The target is a bacterial P-II family nitrogen regulator.

Target sequence: MKKIEVIFPPDRLNRVKNILYPLNIGGMIVSHVRGIGLQRGELKQKEKRFYEFAKIKLELIVKDSELQKAVDLIIETTQTGHVGDGKIFISDIRDSVRIRTGEYGEDAV

Starting nanobody, numbered sequentially along the chain: QLQLVESGGGLVQAGGSMRLSCAASRNIINDYMGWHRQAPGKQRELVAKIFGPAINYADSVKGRFTISRDNTKNTVYLQMNSLKVEDTAVYYCAARRVLRRGPYWGQGTQVTVSS

A model of the two together, with the target as the first chain:
Amino acid sequence: MKKIEVIFPPDRLNRVKNILYPLNIGGMIVSHVRGIGLQRGELKQKEKRFYEFAKIKLELIVKDSELQKAVDLIIETTQTGHVGDGKIFISDIRDSVRIRTGEYGEDAV
Amino acid sequence: QLQLVESGGGLVQAGGSMRLSCAASRNIINDYMGWHRQAPGKQRELVAKIFGPAINYADSVKGRFTISRDNTKNTVYLQMNSLKVEDTAVYYCAARRVLRRGPYWGQGTQVTVSS
């Protein structure tokens, strides 16, 4: 099992939800977050400034067999080729448990 | 498995133009596609790459070469204009799926630019 965390601009959220909906996944967690980045200006005074950006953090758990398809779809829906398209983080998940039934592993996803 | 077949190479006069094609055996919409080249006695170098809307070129070819693709034909192109003798090399098509090992390489096509 893998956890996918993706950070992307808020205006892509509906498209991402719609493209991932047909996948048989146990659900998605959507968080509205603020990203903090450092901008280097071309100004006469070389100041470092932190800038906050509104972002979406989307989290989902997928079976190993579905990882490639999920990542491909996320990229297709978020990619513009410009700075700020976002990032995908993928981590291993040891196990999962459906609280209602006690199902575990990929059966709980 | 992915197979890549390059075509379109040959002999061309300096200042001339040539278009290379790379046909893939499957859909490439989600692949990093690229052209590399290797001159005799040199290491293989990136010429151009395309991934979705993102395109990058080696400095030595900017403004002269254009990478493009046709996803309906599973084909990537390299349009080479204003060719120089230094562009003489074997040109290789490369593909890599995100998260997969790779790249897959084609067999290469020879481009020879004569003065």
């Amino acid at each position: 099992m893998k956890k996918i965390e993706v950070i992307f601009p808020p205006d892509r959220l509906n498209r991402v939800k719609n493209i991932l909906y047909p996948l048989n996944i146990g659900g998605m967690i959507v968080s509205h977050v603020r990203g903090i980045g450092l901008q280097r200006g071309e100004l006469k005074q070389k100041e470092k400034r932190f800038y906050e950006f509104a972002k979406i953090k989307l989290e989902l758990i997928v079976k190993d067999s579905e990882l490639q398809k999920a990542v491909d779809l996320i990229i297709e829906t978020t990619q513009t080729g410009h700075v700020g398209d976002g990032k995908i983080f993928i981590s291993d998940i040891r196990d999962s448990v459906r609280i209602r039934t006690g199902e575990y592993g990929e059966d709980a996803v | 498995q992915l197979q890549l077949v390059e075509s379109g190479g040959g002999l061309v006069q300096a200042g001339g133009s040539m278009r290379l094609s790379c046909a893939a055996s499957r859909n490439i919409i989600n692949d990093y596609m690229g052209w590399h080249r290797q001159a005799p006695g040199k290491q293989r170098e990136l010429v151009a790459k395309i991934f979705g809307p993102a395109i990058n070129y080696a400095d030595s070819v900017k403004g002269r070469f254009t990478i493009s693709r046709d996803n309906t034909k599973n084909t990537v192109y390299l349009q080479m204009n204003s060719l120089k003798v230094e562009d003489t090399a074997v040109y290789y098509c490369a593909a890599r799926r995100v998260l997969r090992r790779g790249p897959y390489w084609g067999q290469g096509t020879q481009v020879t630019v004569s003065s």

Nothing here is measured: all structures and outcomes are computed predictions.

Would you expect Ile29→Arg/Pro53→Val/Ala54→Thr to help this binder engage the target? In the starting design, Ile29 in the CDR1 loop grazes target Glu76, while in CDR2, Pro53 rests against target Gln79 and Thr80 and Ala54 brushes Gly81.

Yes, it is predicted to help, and this mutant becomes the running best. Arg29 still only grazes Glu76, but Val53 keeps the packing and adds a backbone hydrogen bond to Gln79, which Thr54 also hydrogen-bonds. Those bonds may explain the gain, though no substitution can be credited alone.

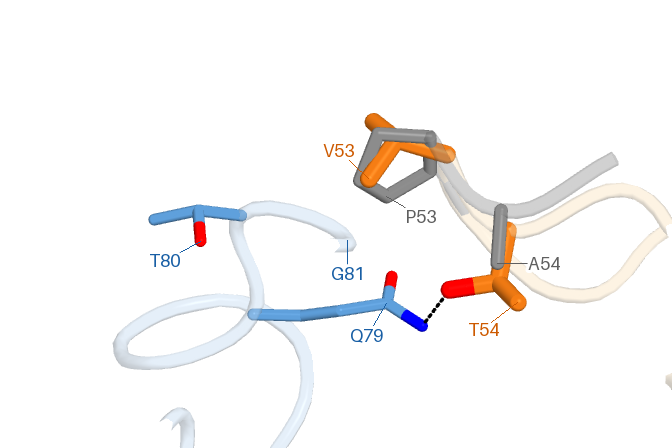
Pro53→Val/Ala54→Thr, with old side chains in gray, new ones in orange, and target Gln79, Thr80 and Gly81 in blue. The close-ups each come from a single predicted structure, whose polar contacts are dashed; a bond that most other predictions lack is treated as absent in the text.

What does Arg97→Ser do to target engagement? This CDR3 arginine lies against target Gln68 and forms a salt bridge with Asp72.

Engagement is probably far weaker, and the mutant cannot be placed reliably on the target. Serine is short and neutral, so the likely cost is losing a long, positive side chain near the acidic Asp72.

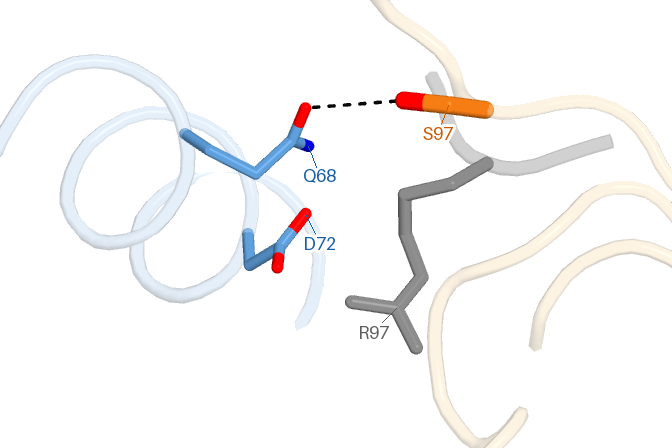
Arg97→Ser beside target Gln68 and Asp72.

Is it true that Arg29→Tyr/Phe51→His/Arg97→Pro would impair recognition? Arg29 skims target Glu76, and Arg97 meets target Gln68 and Asp72. Phe51, in CDR2, leans on target Ile75 and makes a backbone hydrogen bond to Gln79.

True, predicted recognition suffers badly, and no convincing binding arrangement emerges. Losing the charge at position 97 could be enough, and proline may also distort the loop, but the three effects cannot be separated.

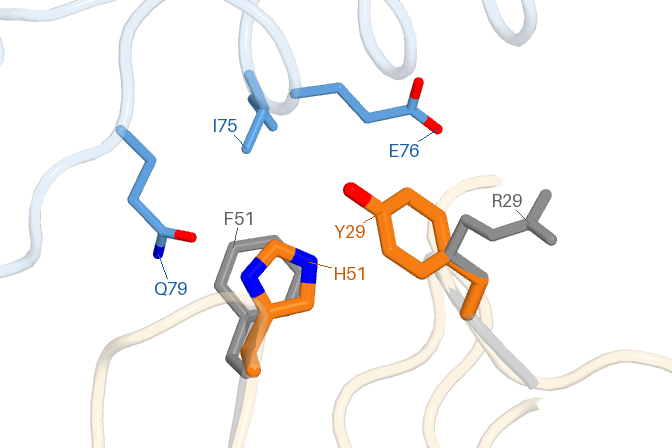
Phe51→His and Arg29→Tyr, laid onto the earlier design's pose, with target Ile75, Glu76 and Gln79.

Should Thr54→Leu/Val98→Ala/Leu99→Tyr help the binder? Thr54 hydrogen-bonds to target Gln79. In CDR3, Val98 touches target Ile75 and makes a backbone hydrogen bond to Gln68, while Leu99 nestles among target Leu67, Val71 and Ile90.

No, it is expected to hinder engagement greatly, leaving the binder's position uncertain. A lost hydroxyl at 54, less hydrophobic surface at 98 and a bulkier side chain at 99 could each contribute.

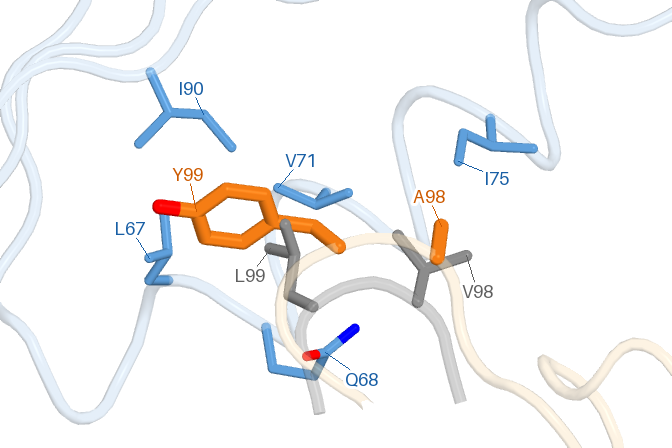
Leu99→Tyr and Val98→Ala with target Leu67, Gln68, Val71, Ile75 and Ile90.

Can you predict the consequence of Asn30→Phe? This CDR1 asparagine sits against target Asp72 and hydrogen-bonds to Glu76.

Predicted engagement is stronger, and Phe30 joins the running best. The ring gives up the hydrogen bond but lies across Asp72, Leu73 and Glu76. Even acidic residues offer carbon atoms to pack against, and covering these along with the leucine probably outweighs the lost bond.

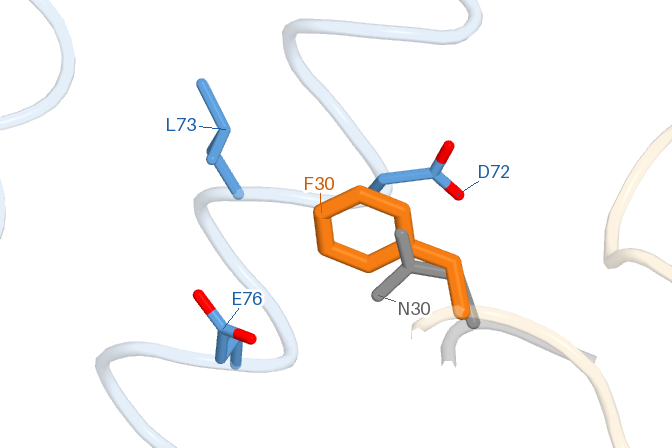
Asn30→Phe beside target Asp72, Leu73 and Glu76.

Would Arg29→Val/Phe30→Tyr/Leu99→Phe impair recognition? In the running best, Arg29 now forms a salt bridge with target Glu76, Phe30 covers the adjoining helix surface, and Leu99 contacts target Leu67, Val71 and Ile90.

Yes, modelled recognition falls sharply, with no dependable complex to inspect. The mutant removes a favorable charge, adds a hydroxyl to the ring at 30 and enlarges residue 99. Any of these might be responsible.

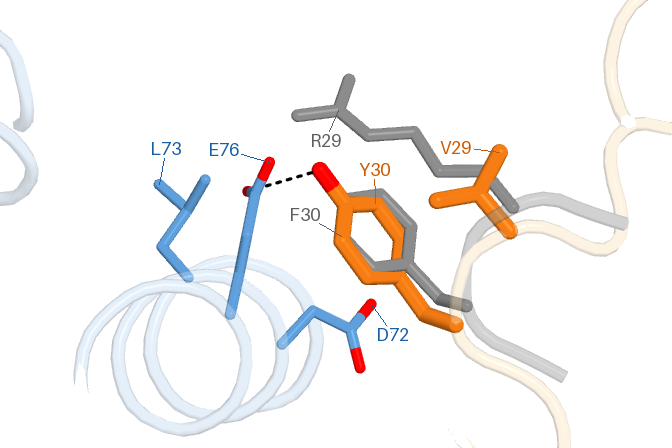
Phe30→Tyr and Arg29→Val with target Asp72, Leu73 and Glu76.

Would you expect Phe51→Leu to help? The binder's phenylalanine presses against target Ile75 and has a backbone hydrogen bond to Gln79.

No, it is predicted to hinder engagement. Leu51 makes only glancing contact with either residue, and the hydrogen bond is gone. Hydrophobicity alone seems insufficient here, perhaps because leucine lacks the reach and flat face of the ring.

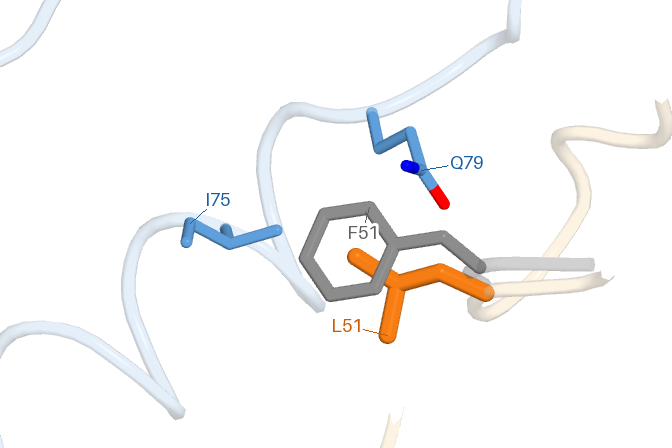
Phe51→Leu beside target Ile75 and Gln79.

How does engagement respond to Arg97→Lys? The binder's arginine lies along target Gln68 and pairs with the charge of Asp72.

There is probably little change, and the running best keeps arginine. Lys97 only just reaches those two residues, and binder Arg100 loses its packing against Gln68. The thinner contacts do not explain the steady result, but the contrast with serine suggests that a nearby positive charge matters more than an exact salt bridge.

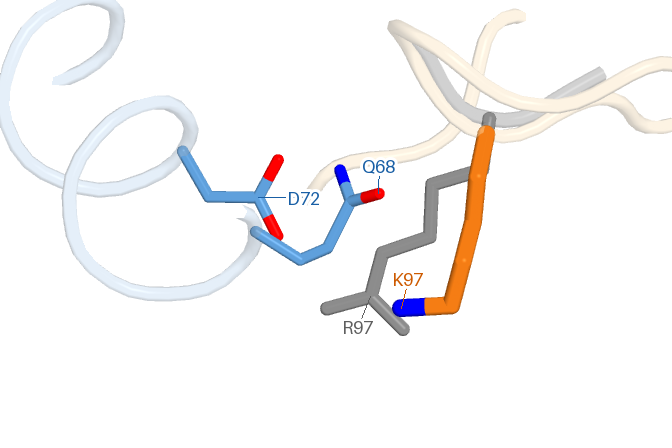
Arg97→Lys beside target Gln68 and Asp72.

Is it true that Leu99→Asp would impair recognition? This binder leucine touches Leu67 and Val71 on the target's helix and Ile90 on a strand.

True, the predicted loss is large, and the binder finds no clear placement. Aspartate would bring a charge into a hydrophobic patch, where giving up its surrounding water is likely to be costly.

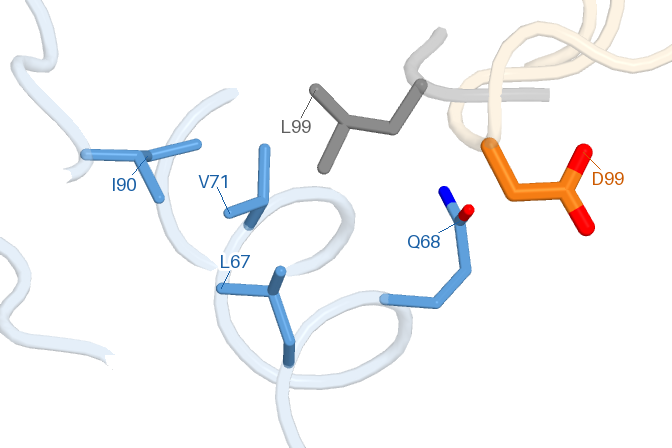
Leu99→Asp, laid onto the earlier design's pose, with target Leu67, Gln68, Val71 and Ile90.

Does Phe30→Ser help the binder engage? The ring being replaced spans target Asp72, Leu73 and Glu76.

No, computed engagement is far weaker. Ser30 keeps contact with Asp72 alone. It appears too small to supply either phenylalanine's broad coverage or the hydrogen bond that the starting asparagine makes to Glu76.

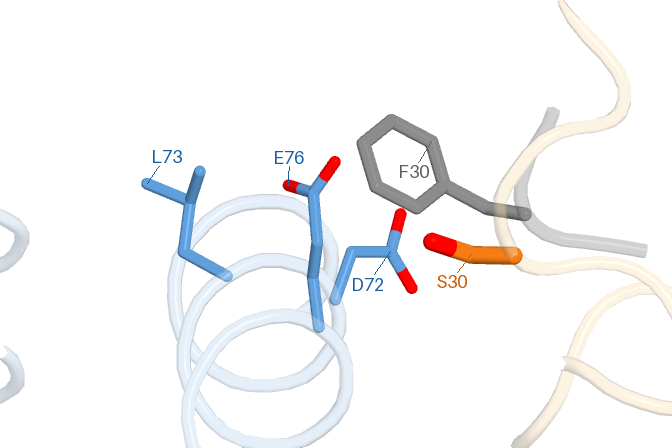
Phe30→Ser beside target Asp72, Leu73 and Glu76.

What would you predict for Phe51→Thr? Binder Phe51 offers its ring to target Ile75, alongside a backbone hydrogen bond to Gln79.

Engagement is predicted to weaken. Thr51 retains the backbone bond but loses the Ile75 packing, and binder Thr54 no longer hydrogen-bonds to Gln79. The ring may both cover Ile75 and help position the rest of CDR2.

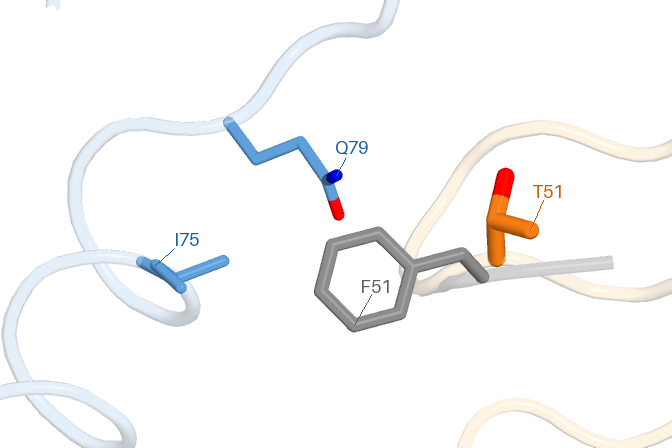
Phe51→Thr beside target Ile75 and Gln79.

Would Tyr32→Ile impair recognition? This CDR1 tyrosine has no consistent contact with the target.

No, predicted recognition improves, and Ile32 is carried into the running best. The isoleucine makes no lasting contact either, so the contacts do not explain the gain. An indirect effect on the shape of the binding loops is one possibility.

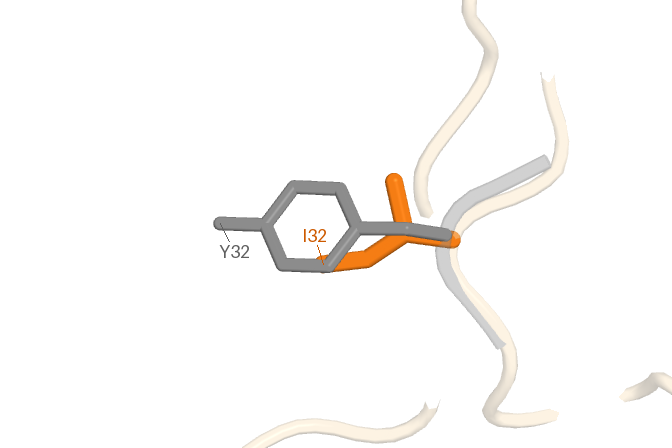
Tyr32→Ile, with no target residue close enough to be drawn.

Should Phe30→His/Thr54→Gly/Arg100→Ser help engagement? Phe30 covers target Asp72, Leu73 and Glu76. Thr54 hydrogen-bonds to target Gln79, and Arg100, in CDR3, does the same with target Gln68.

No, it is expected to hinder engagement severely. His30 rests only on Asp72, Gly54 merely brushes target Gln79 and Gly81, and Ser100 scarcely reaches Gln68. All three loops lose interactions, and the costs plausibly add up.

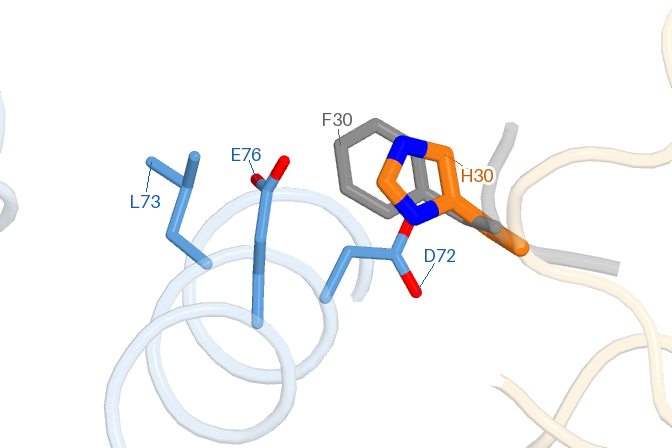
Phe30→His beside target Asp72, Leu73 and Glu76.

What is the consequence of Val98→Trp? The binder's valine sits against target Ile75 and makes a backbone hydrogen bond to Gln68.

Predicted engagement is much weaker, with no trustworthy fit to the target. A backbone bond holds this position close to the helix, so there is probably too little room for tryptophan's double ring.

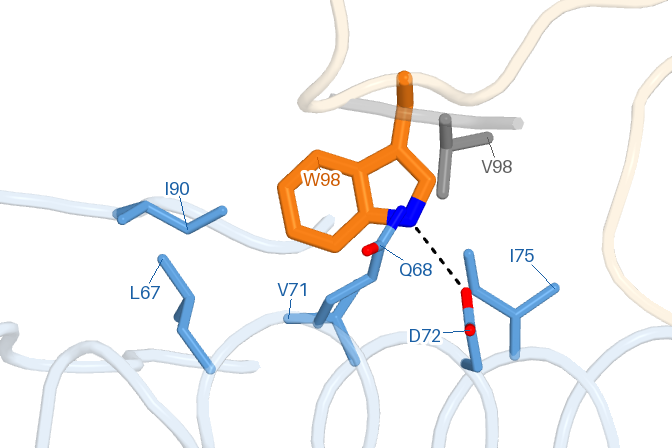
Val98→Trp with target Leu67, Gln68, Val71, Asp72, Ile75 and Ile90.

Is it true that Phe30→Glu would impair recognition? Binder Phe30 lies over target Leu73 and the flanking Asp72 and Glu76.

True, modelled recognition is far poorer. Glu30 still touches Asp72, but puts a negative charge beside it and loses the rest of the ring's packing. Repulsion probably compounds the loss of coverage.

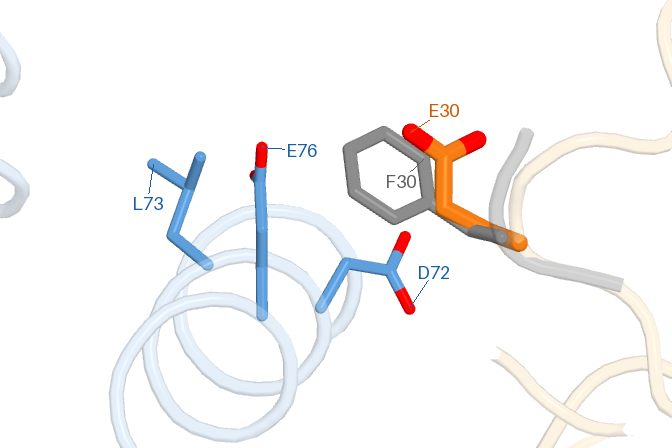
Phe30→Glu beside target Asp72, Leu73 and Glu76.

Would you expect Phe51→Tyr to help? The binder's phenylalanine contacts target Ile75 and makes a backbone hydrogen bond to Gln79.

No, predicted engagement seems unaffected, and the running best keeps phenylalanine. Tyr51 preserves both interactions. Set beside leucine and threonine, this suggests that the aromatic ring is what counts, while the extra hydroxyl is simply tolerated.

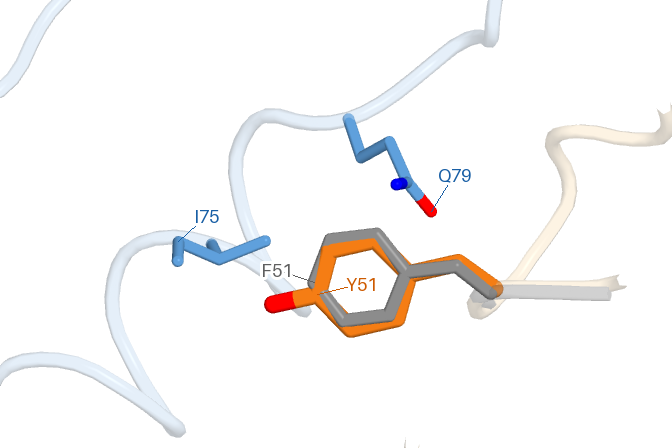
Phe51→Tyr beside target Ile75 and Gln79.

How does Phe30→His/Thr54→Ser/Arg100→Ser affect engagement? Phe30 spans target Asp72, Leu73 and Glu76, while Thr54 and Arg100 hydrogen-bond to target Gln79 and Gln68, respectively.

Predicted engagement is weaker than for the running best. His30 again meets only Asp72 and Ser100 hardly contacts Gln68, but Ser54 keeps the hydrogen bond to Gln79. The otherwise identical mutant with Gly54 suffers a larger loss, which suggests that a hydroxyl at 54 is worth keeping.

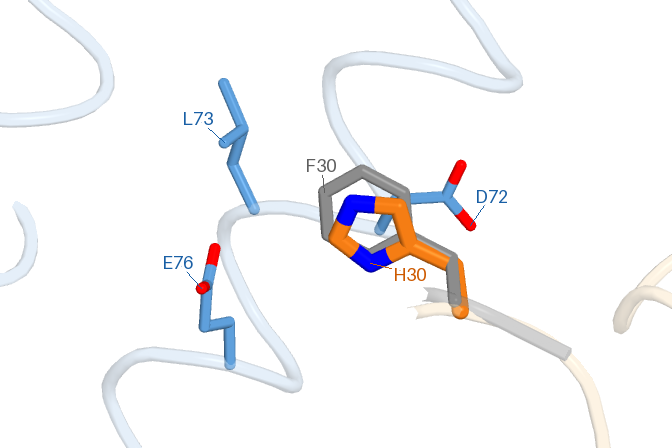
Phe30→His with target Asp72, Leu73 and Glu76.

The best design overall carries Ile29→Arg/Asn30→Phe/Tyr32→Ile/Pro53→Val/Ala54→Thr. It ranks far above the start in the predictions, with moderate confidence in its modelled interface.

Its sequence: QLQLVESGGGLVQAGGSMRLSCAASRNIRFDIMGWHRQAPGKQRELVAKIFGVTINYADSVKGRFTISRDNTKNTVYLQMNSLKVEDTAVYYCAARRVLRRGPYWGQGTQVTVSS

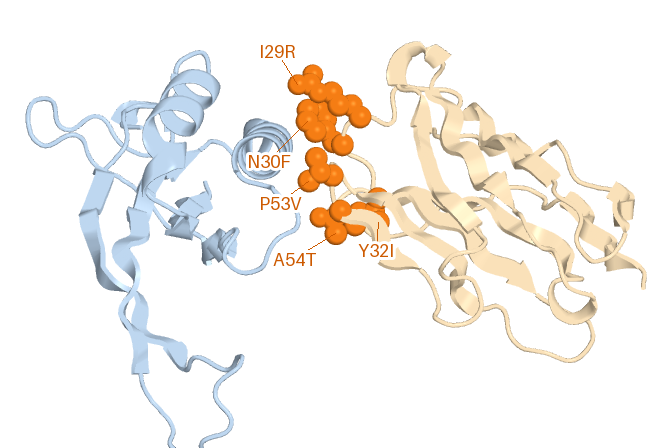
The whole final complex, with the target in pale blue, the binder in pale orange and side chains that differ from the start as orange spheres.

The predictions favor a binder that covers the target's helix from Leu67 to Glu76 and hydrogen-bonds to Gln79 in the following loop. Binder positions 30, 51, 98 and 99 supply the hydrophobic packing. The preferred choices are phenylalanine at 30 over target Leu73, phenylalanine or tyrosine at 51 and a compact valine at 98 against target Ile75, and leucine at 99 among target Leu67, Val71 and Ile90.

Around that packing, they favor arginine or lysine at binder position 97 near target Asp72, and a small hydroxyl-bearing side chain at 54 for target Gln79. The best design also pairs its Arg29 with target Glu76, its Val53 with target Gln79 and Thr80, and its Arg100 with target Gln68, though none of these is tested alone. Isoleucine is preferred to tyrosine at binder position 32, for reasons the contacts leave open.

The substitutions to avoid, on these predictions, are those that put a tiny or acidic side chain at 30, remove the ring at 51, drop the positive charge at 97, crowd position 98 or bury a charge at 99.